# Mutations in a minibinder against an Acidobacteriota cytochrome c domain-containing protein

The target was a cytochrome c domain-containing protein from an Acidobacteriota bacterium.

Target sequence: MASFGCDEKLSSVAGPTPTLEPTFASIQTDIFQTTDSSGRTPCTQCHTSTGRNPSGGMDLNPNVAFDQLVNAAVRGKPGAIRVIPGDPDHSYLVQKLEGDASIVGRRMPINGPPYLTDGQIKIIRRWIAIGAPR

Starting binder sequence: SEEDEDFIELLLEQAYDDMDAGIKAAKPKNLKAGLAALEKAIDELIPLAEKRLEGQPPELAERFLEKLKEFRKANRKEIRKERAKLNQ

Modelled complex:
Amino acid sequence: MASFGCDEKLSSVAGPTPTLEPTFASIQTDIFQTTDSSGRTPCTQCHTSTGRNPSGGMDLNPNVAFDQLVNAAVRGKPGAIRVIPGDPDHSYLVQKLEGDASIVGRRMPINGPPYLTDGQIKIIRRWIAIGAPR
Amino acid sequence: SEEDEDFIELLLEQAYDDMDAGIKAAKPKNLKAGLAALEKAIDELIPLAEKRLEGQPPELAERFLEKLKEFRKANRKEIRKERAKLNQ
Repeated sequence: MASFGCDEKLSSVAGPTPTLEPTFASIQTDIFQTTDSSGRTPCTQCHTSTGRNPSGGMDLNPNVAFDQLVNAAVRGKPGAIRVIPGDPDHSYLVQKLEGDASIVGRRMPINGPPYLTDGQIKIIRRWIAIGAPR
Repeated sequence: SEEDEDFIELLLEQAYDDMDAGIKAAKPKNLKAGLAALEKAIDELIPLAEKRLEGQPPELAERFLEKLKEFRKANRKEIRKERAKLNQ
């Protein structure tokens, strides 16, 4: 019964500013699982196997998110890979977050704006560029 | 029926997991290598799916395999397009 959470805008008050580093642990904690002062929907509200089928077939909860992303095919876009280590420009995760013209469907979060900040996206790009280490 | 559609979706999830395992094993580091890994995983998808379908009703198996073949066709088309861009 958690499928309705994907369509609700998360109304939130600004929380503590997280320290973002280009590590998967920081991205998991500070981007996927939490919101920020913008009030954007946390990624794991819709991308979760807990109580629902995860949006896009992608579960971004701890312990599974890395393998859900790195070298995983995009089900809704033939020929695309979610994260290609070393190649942020051709990693579909980045394209979806940036709203690239080539994406299928809407930019993420689907109920944005607000979206991730440029700084948050740059941290994700850097993590991928250095080889998307675990 | 709705139950058949749910079952087909579960079979598709398994097939997608098999495909991802193939890509992960190849450990691609750029788009060119990623397309090669995806192509190989797609080519292996039907034989693996046929193995999993042993004992299933033939009509259900046929519907599932048709969806996989359409998915494979779409991926082969996009891989071809992306390779053409890389050669320009």

All structures and outcomes below were computed rather than measured, and may not reflect real binding.

## The binder loop and its neighbouring helices

The first step made the mutation K29W in the binder's loop, where the lysine grazed target I84, P85, G86 and D87. Predicted affinity was sharply down, and the starting design remained the baseline. No reliable binding pose emerged, perhaps because the large, rigid indole was hard to accommodate.

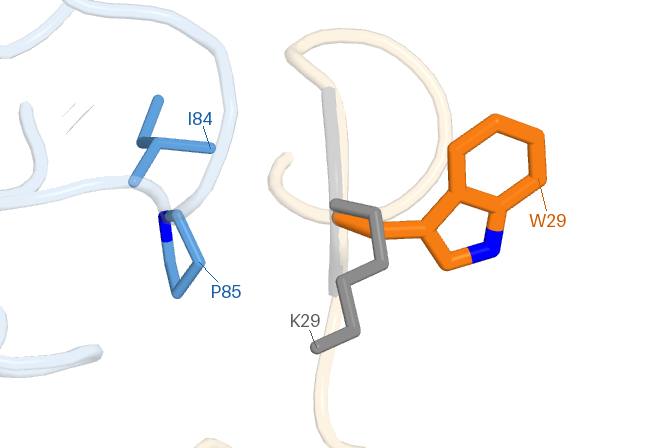
K29W beside target I84 and P85, with the old side chain gray, the new one orange and target residues blue. These views use one predicted model apiece and draw its polar contacts as dashes; the discussion ignores those that don't recur across predictions.

The second step combined I23T, N30V, L31I and N75D. I23 in helix 1 rested on target N71, while N30 in the loop brushed I84, P85 and D87. L31 in helix 2 lay against target H90 and hydrogen-bonded through its backbone to D87, and N75 in helix 3 met P78 and hydrogen-bonded to the G79 backbone. The prediction was a steep decline from the baseline. Placement was uncertain, and this step alone could not implicate any one mutation.

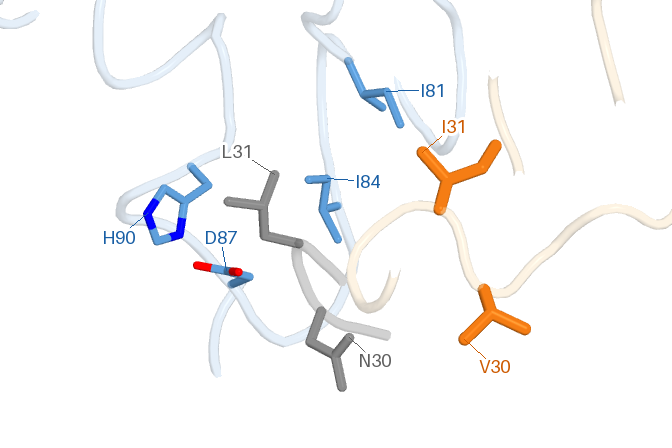
L31I and N30V, overlaid on the earlier pose, with target I81, I84, D87 and H90.

G34M added a long side chain in helix 2, where glycine had scarcely reached target I81. The modelled interface was likely far worse than that of the baseline. The binder found no convincing position, suggesting too little room for methionine.

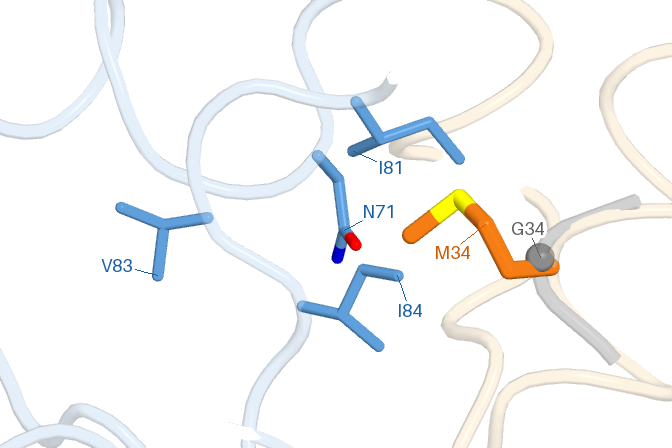
G34M, overlaid on the earlier pose, with target N71, I81, V83 and I84.

## The surface around target R75, P78 and H90

Y16F removed the hydroxyl from a helix 1 tyrosine that lay against target R75. Expected affinity fell heavily, and no dependable pose remained. Because the ring was retained, the hydroxyl's capacity for hydrogen bonding may have mattered.

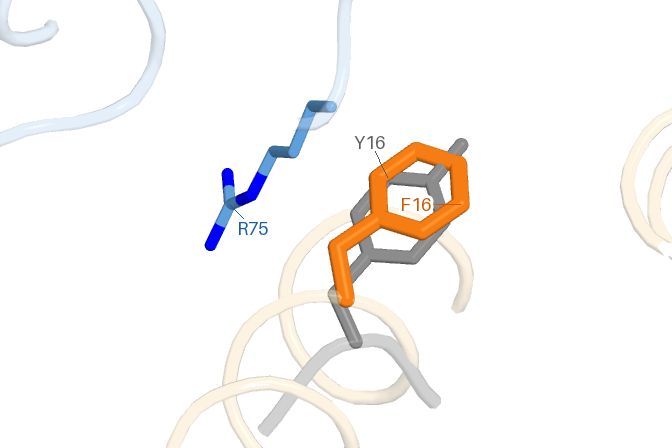
Y16F, overlaid on the earlier pose, with target R75.

The next step joined E13D, G34D, A74D and E78V. E13 in helix 1 formed a salt bridge with target R75, G34 grazed I81, and A74 and E78 in helix 3 both rested on P78. A large decline from the baseline was predicted, with the complex poorly defined. Shortening the salt-bridging residue and placing carboxylates near nonpolar side chains were both plausible costs.

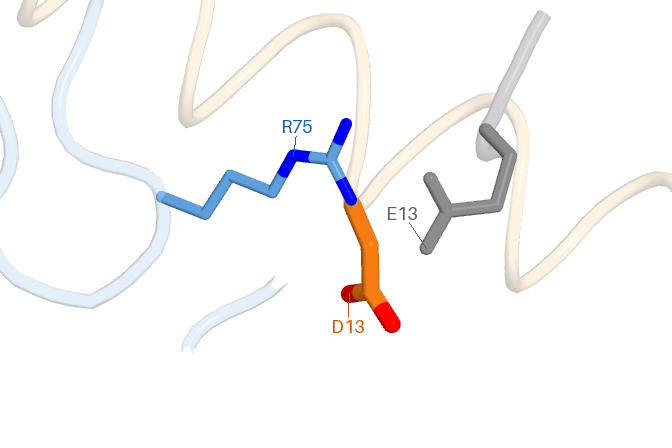
E13D, overlaid on the earlier pose, with target R75.

L31I was then tested alone, replacing the leucine that contacted target H90 and D87. The computed interface was likely much poorer than the baseline's, and lacked a trustworthy pose. Isoleucine branches next to the backbone, which may have distorted the start of helix 2. This mutation could have sufficed to explain the second step.

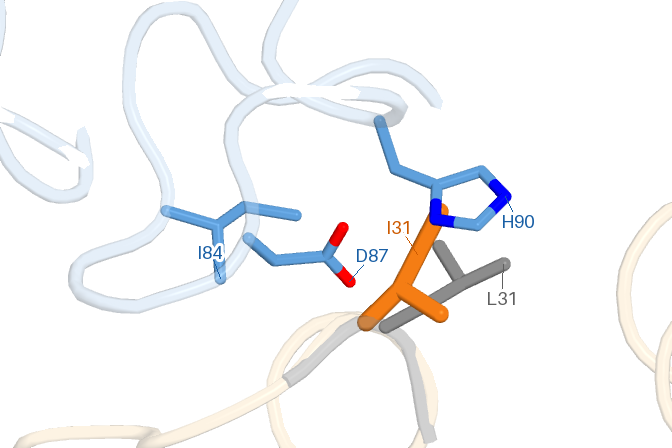
L31I, overlaid on the earlier pose, with target I84, D87 and H90.

E78K reversed the charge of the helix 3 glutamate lying on target P78. Predicted affinity dropped steeply, and the binder could not be placed with confidence. Repulsion from the target's nearby K77 was one possible cause.

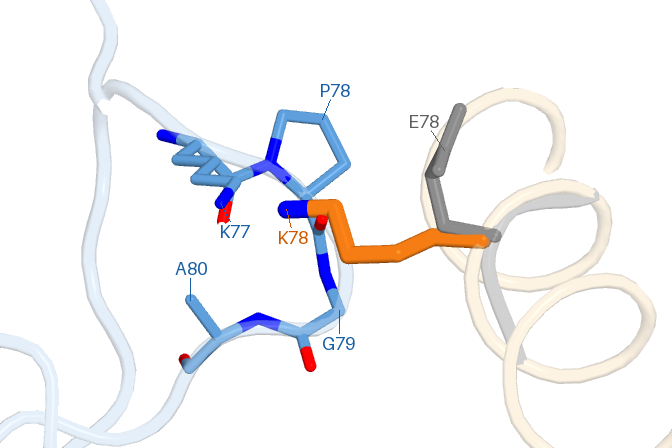
E78K, overlaid on the earlier pose, with target K77, P78, G79 and A80.

L35F enlarged a helix 2 leucine that only brushed target G79. The prediction showed a severe decline from the baseline, with no settled pose. So marginal a contact explained little, although the ring may have disturbed the binder's own packing.

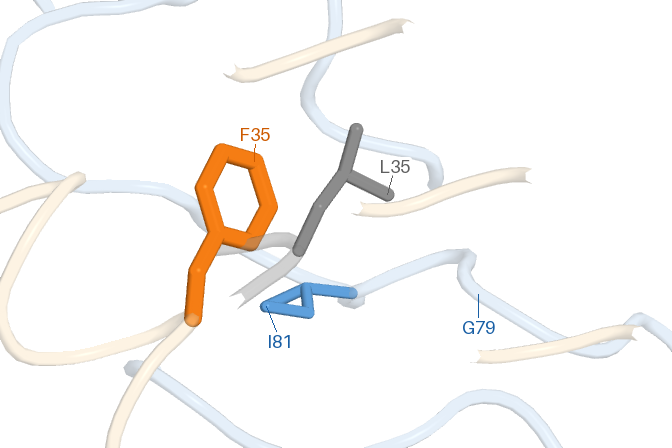
L35F with target G79 and I81.

## Helix 1 and the loop along the target surface

E13I, I23H, N30S and A74G were introduced together. The original residues supplied, respectively, the salt bridge to target R75, packing on N71, light contact with I84, P85 and D87, and packing on P78. The modelled interface was likely far inferior to the baseline's, and its geometry was uncertain. Isoleucine cannot form a salt bridge and glycine tends to destabilize helices, but these effects were not separated.

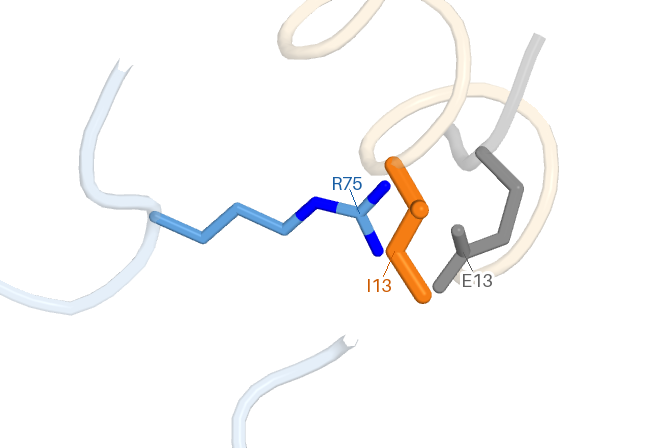
E13I, overlaid on the earlier pose, with target R75.

I23V trimmed one carbon from the helix 1 residue resting on target N71. Expected affinity was down, though less drastically than in the preceding steps. Valine still met N71, and binder L38 gained contact with target I81. The smaller side chain probably filled its space less completely.

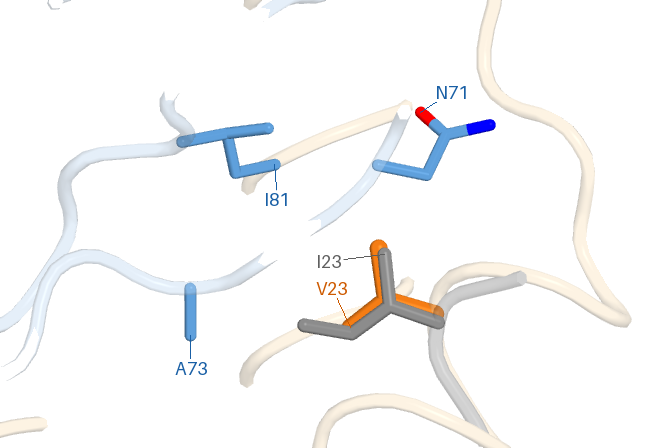
I23V with target N71, A73 and I81.

K29L returned to the loop lysine that skimmed target I84 through D87. An improvement over the baseline was predicted, and this variant became the new baseline. Leucine settled against target P85, whose nonpolar ring plausibly suited an aliphatic partner smaller than tryptophan.

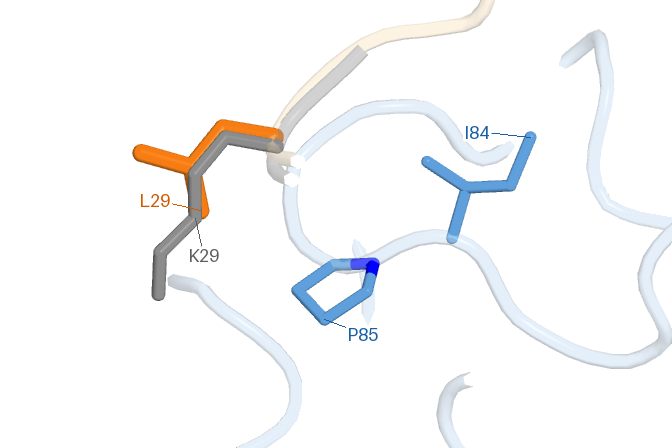
K29L with target I84 and P85.

Y16L replaced the tyrosine lying against target R75. The computed interface was likely much worse than that of the baseline, and no credible pose was found. Leucine, like phenylalanine, lacks the hydroxyl, and it also has no flat ring to lay against arginine.

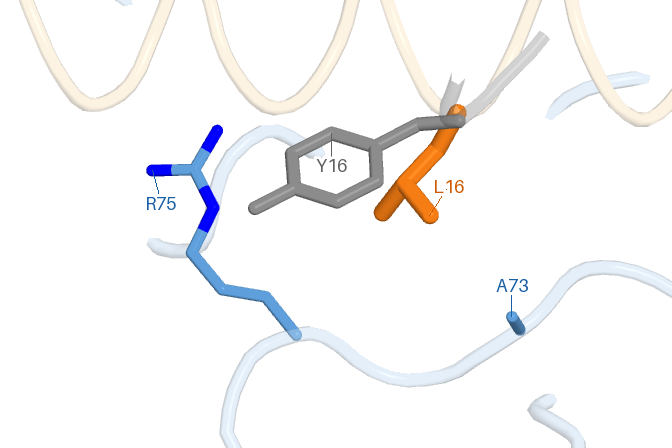
Y16L with target A73 and R75.

The following step combined D20N, L29K, G34A and L48K. In the baseline, D20 in helix 1 touched target A72, hydrogen-bonded to the A73 backbone and formed a salt bridge with R75. L29 rested on target P85, G34 grazed I81, and L48 in helix 2 had no consistent target contact. Predicted affinity was up, and all four mutations were carried forward, undoing K29L.

N20 kept the contacts with target A72 and A73 without the salt bridge, and A34 packed against I84. K29 only brushed target P85 and G86, while K48 still made no lasting contact. Binder Y16 gained a hydrogen bond to the target's A73 backbone, and binder I23 lost its contact with A73. Alanine may have filled a gap too small for methionine, but no single mutation could be credited.

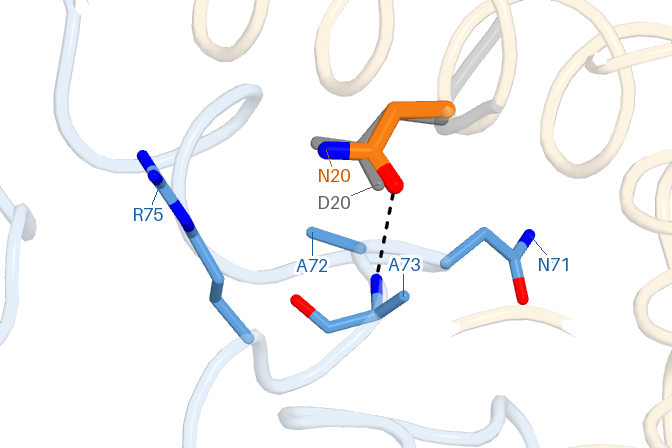
D20N with target N71, A72, A73 and R75.

## Helices 1 and 2 from target D67 to H90

L38N put a polar amide in place of the helix 2 leucine covering target G79. The prediction was a major decline from the baseline, without a well-defined complex. Glycine leaves its backbone exposed to close packing, which a nonpolar leucine probably provided better than asparagine.

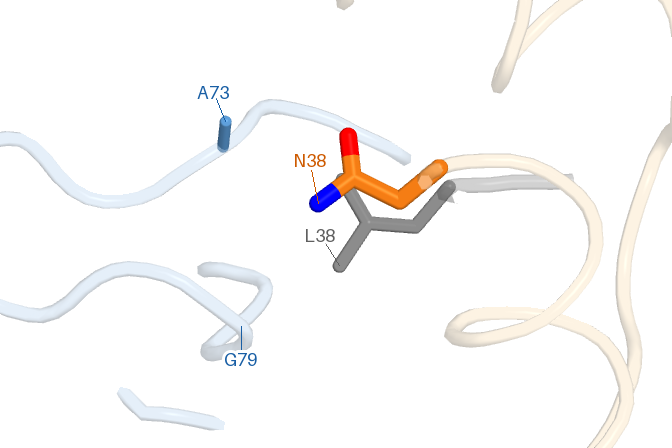
L38N with target A73 and G79.

Y16K, L35I, L38K and F71L came next. Y16 now lay against target A73 and R75 and hydrogen-bonded to the A73 backbone. L35 brushed target G79, L38 packed against it, and F71 in helix 3 grazed R75. The modelled interface was likely far weaker than the baseline's, with no reliable pose. The lysines replaced two residues already shown to be sensitive and may have been repelled by target R75, although their individual effects were unknown.

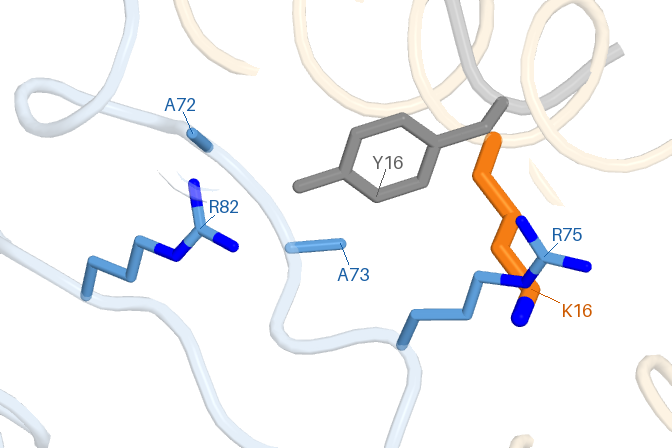
Y16K, overlaid on the earlier pose, with target A72, A73, R75 and R82.

Another step grouped L12A, E13Y and K24R in helix 1 with K29M in the loop. L12 and E13 only skimmed target R75 in this baseline. K24 hydrogen-bonded to the target's D67 backbone and lay against D67 and N71, while K29 brushed P85 and G86. Expected affinity was sharply down.

Neither A12 nor Y13 held a target contact, and R24 kept the hydrogen bond but lost the packing. M29 reached target P85 and G131. The losses along helix 1 may have outweighed this gain.

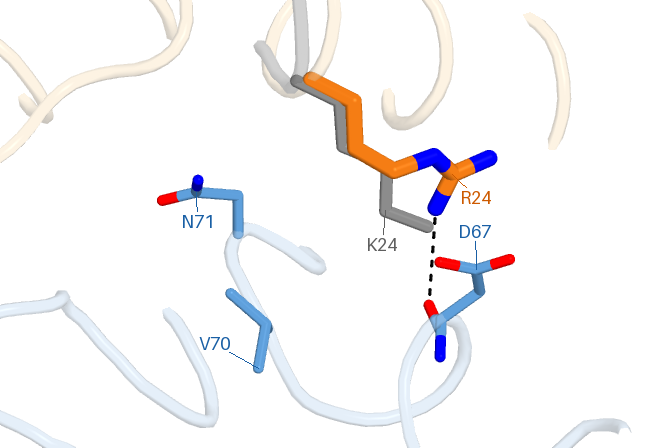
K24R with target D67, V70 and N71.

L31Q replaced the helix 2 leucine, which by then rested on target H90 without its earlier hydrogen bond to D87. An improvement over the baseline was predicted, and the mutation was kept. Glutamine retained the H90 contact and restored the bond from the binder backbone to D87, although binder K24 no longer packed on D67. Unlike isoleucine, glutamine has no branch beside the backbone, and its polar tip may have suited the neighbouring histidine and aspartate.

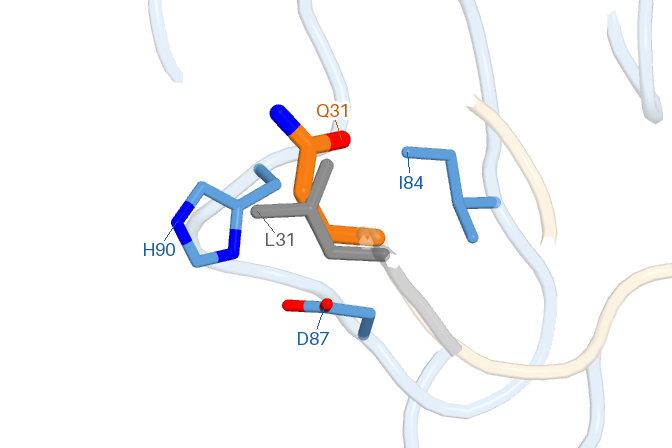
L31Q with target I84, D87 and H90.

## What the predictions favor at this site

This last variant was the best overall. It carried D20N, L31Q, G34A and L48K, had a confidently modelled interface, and was predicted to bind far better than the starting design.

Final binder sequence: SEEDEDFIELLLEQAYDDMNAGIKAAKPKNQKAALAALEKAIDELIPKAEKRLEGQPPELAERFLEKLKEFRKANRKEIRKERAKLNQ

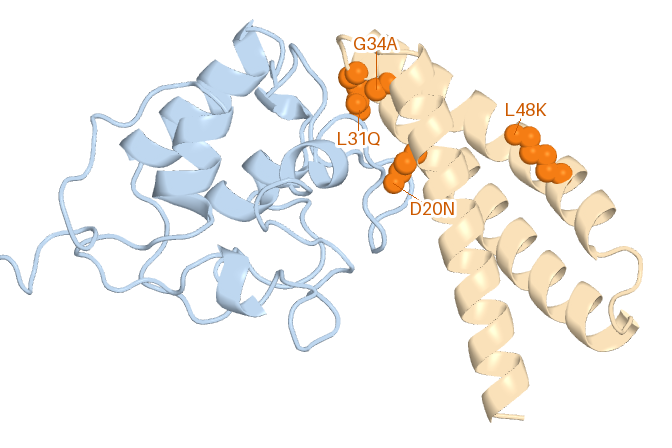
The final complex, with the target pale blue, the binder pale orange and side chains that differ from the start as orange spheres.

Along helix 1, the predictions favored tyrosine at position 16, which in the final model lay against target A73 and R75 and hydrogen-bonded to R82 and the A73 backbone. Glutamate at 13 paired with target R75, while neutral N20 sufficed for its backbone bond to A73. Binder M19 covered target A73, and I23, K24 and P28 gathered around N71, with K24 also bonding to the D67 backbone.

In helix 2, the preferred design had a flexible polar residue at 31 beside target D87 and H90, a small one at 34 against I84, and nonpolar leucine at 38 over G79. In helix 3, A74, N75 and E78 enclosed target P78, with N75 bonding to the G79 backbone. Leucine at loop position 29 helped when introduced alone, but was not tested alongside the final mutations.

The predictions argued against bulky replacements such as tryptophan at 29, methionine at 34 and phenylalanine at 35. They also disfavored replacing the tyrosine at 16, shortening the isoleucine at 23, or introducing isoleucine at 31, asparagine at 38 or lysine at 78.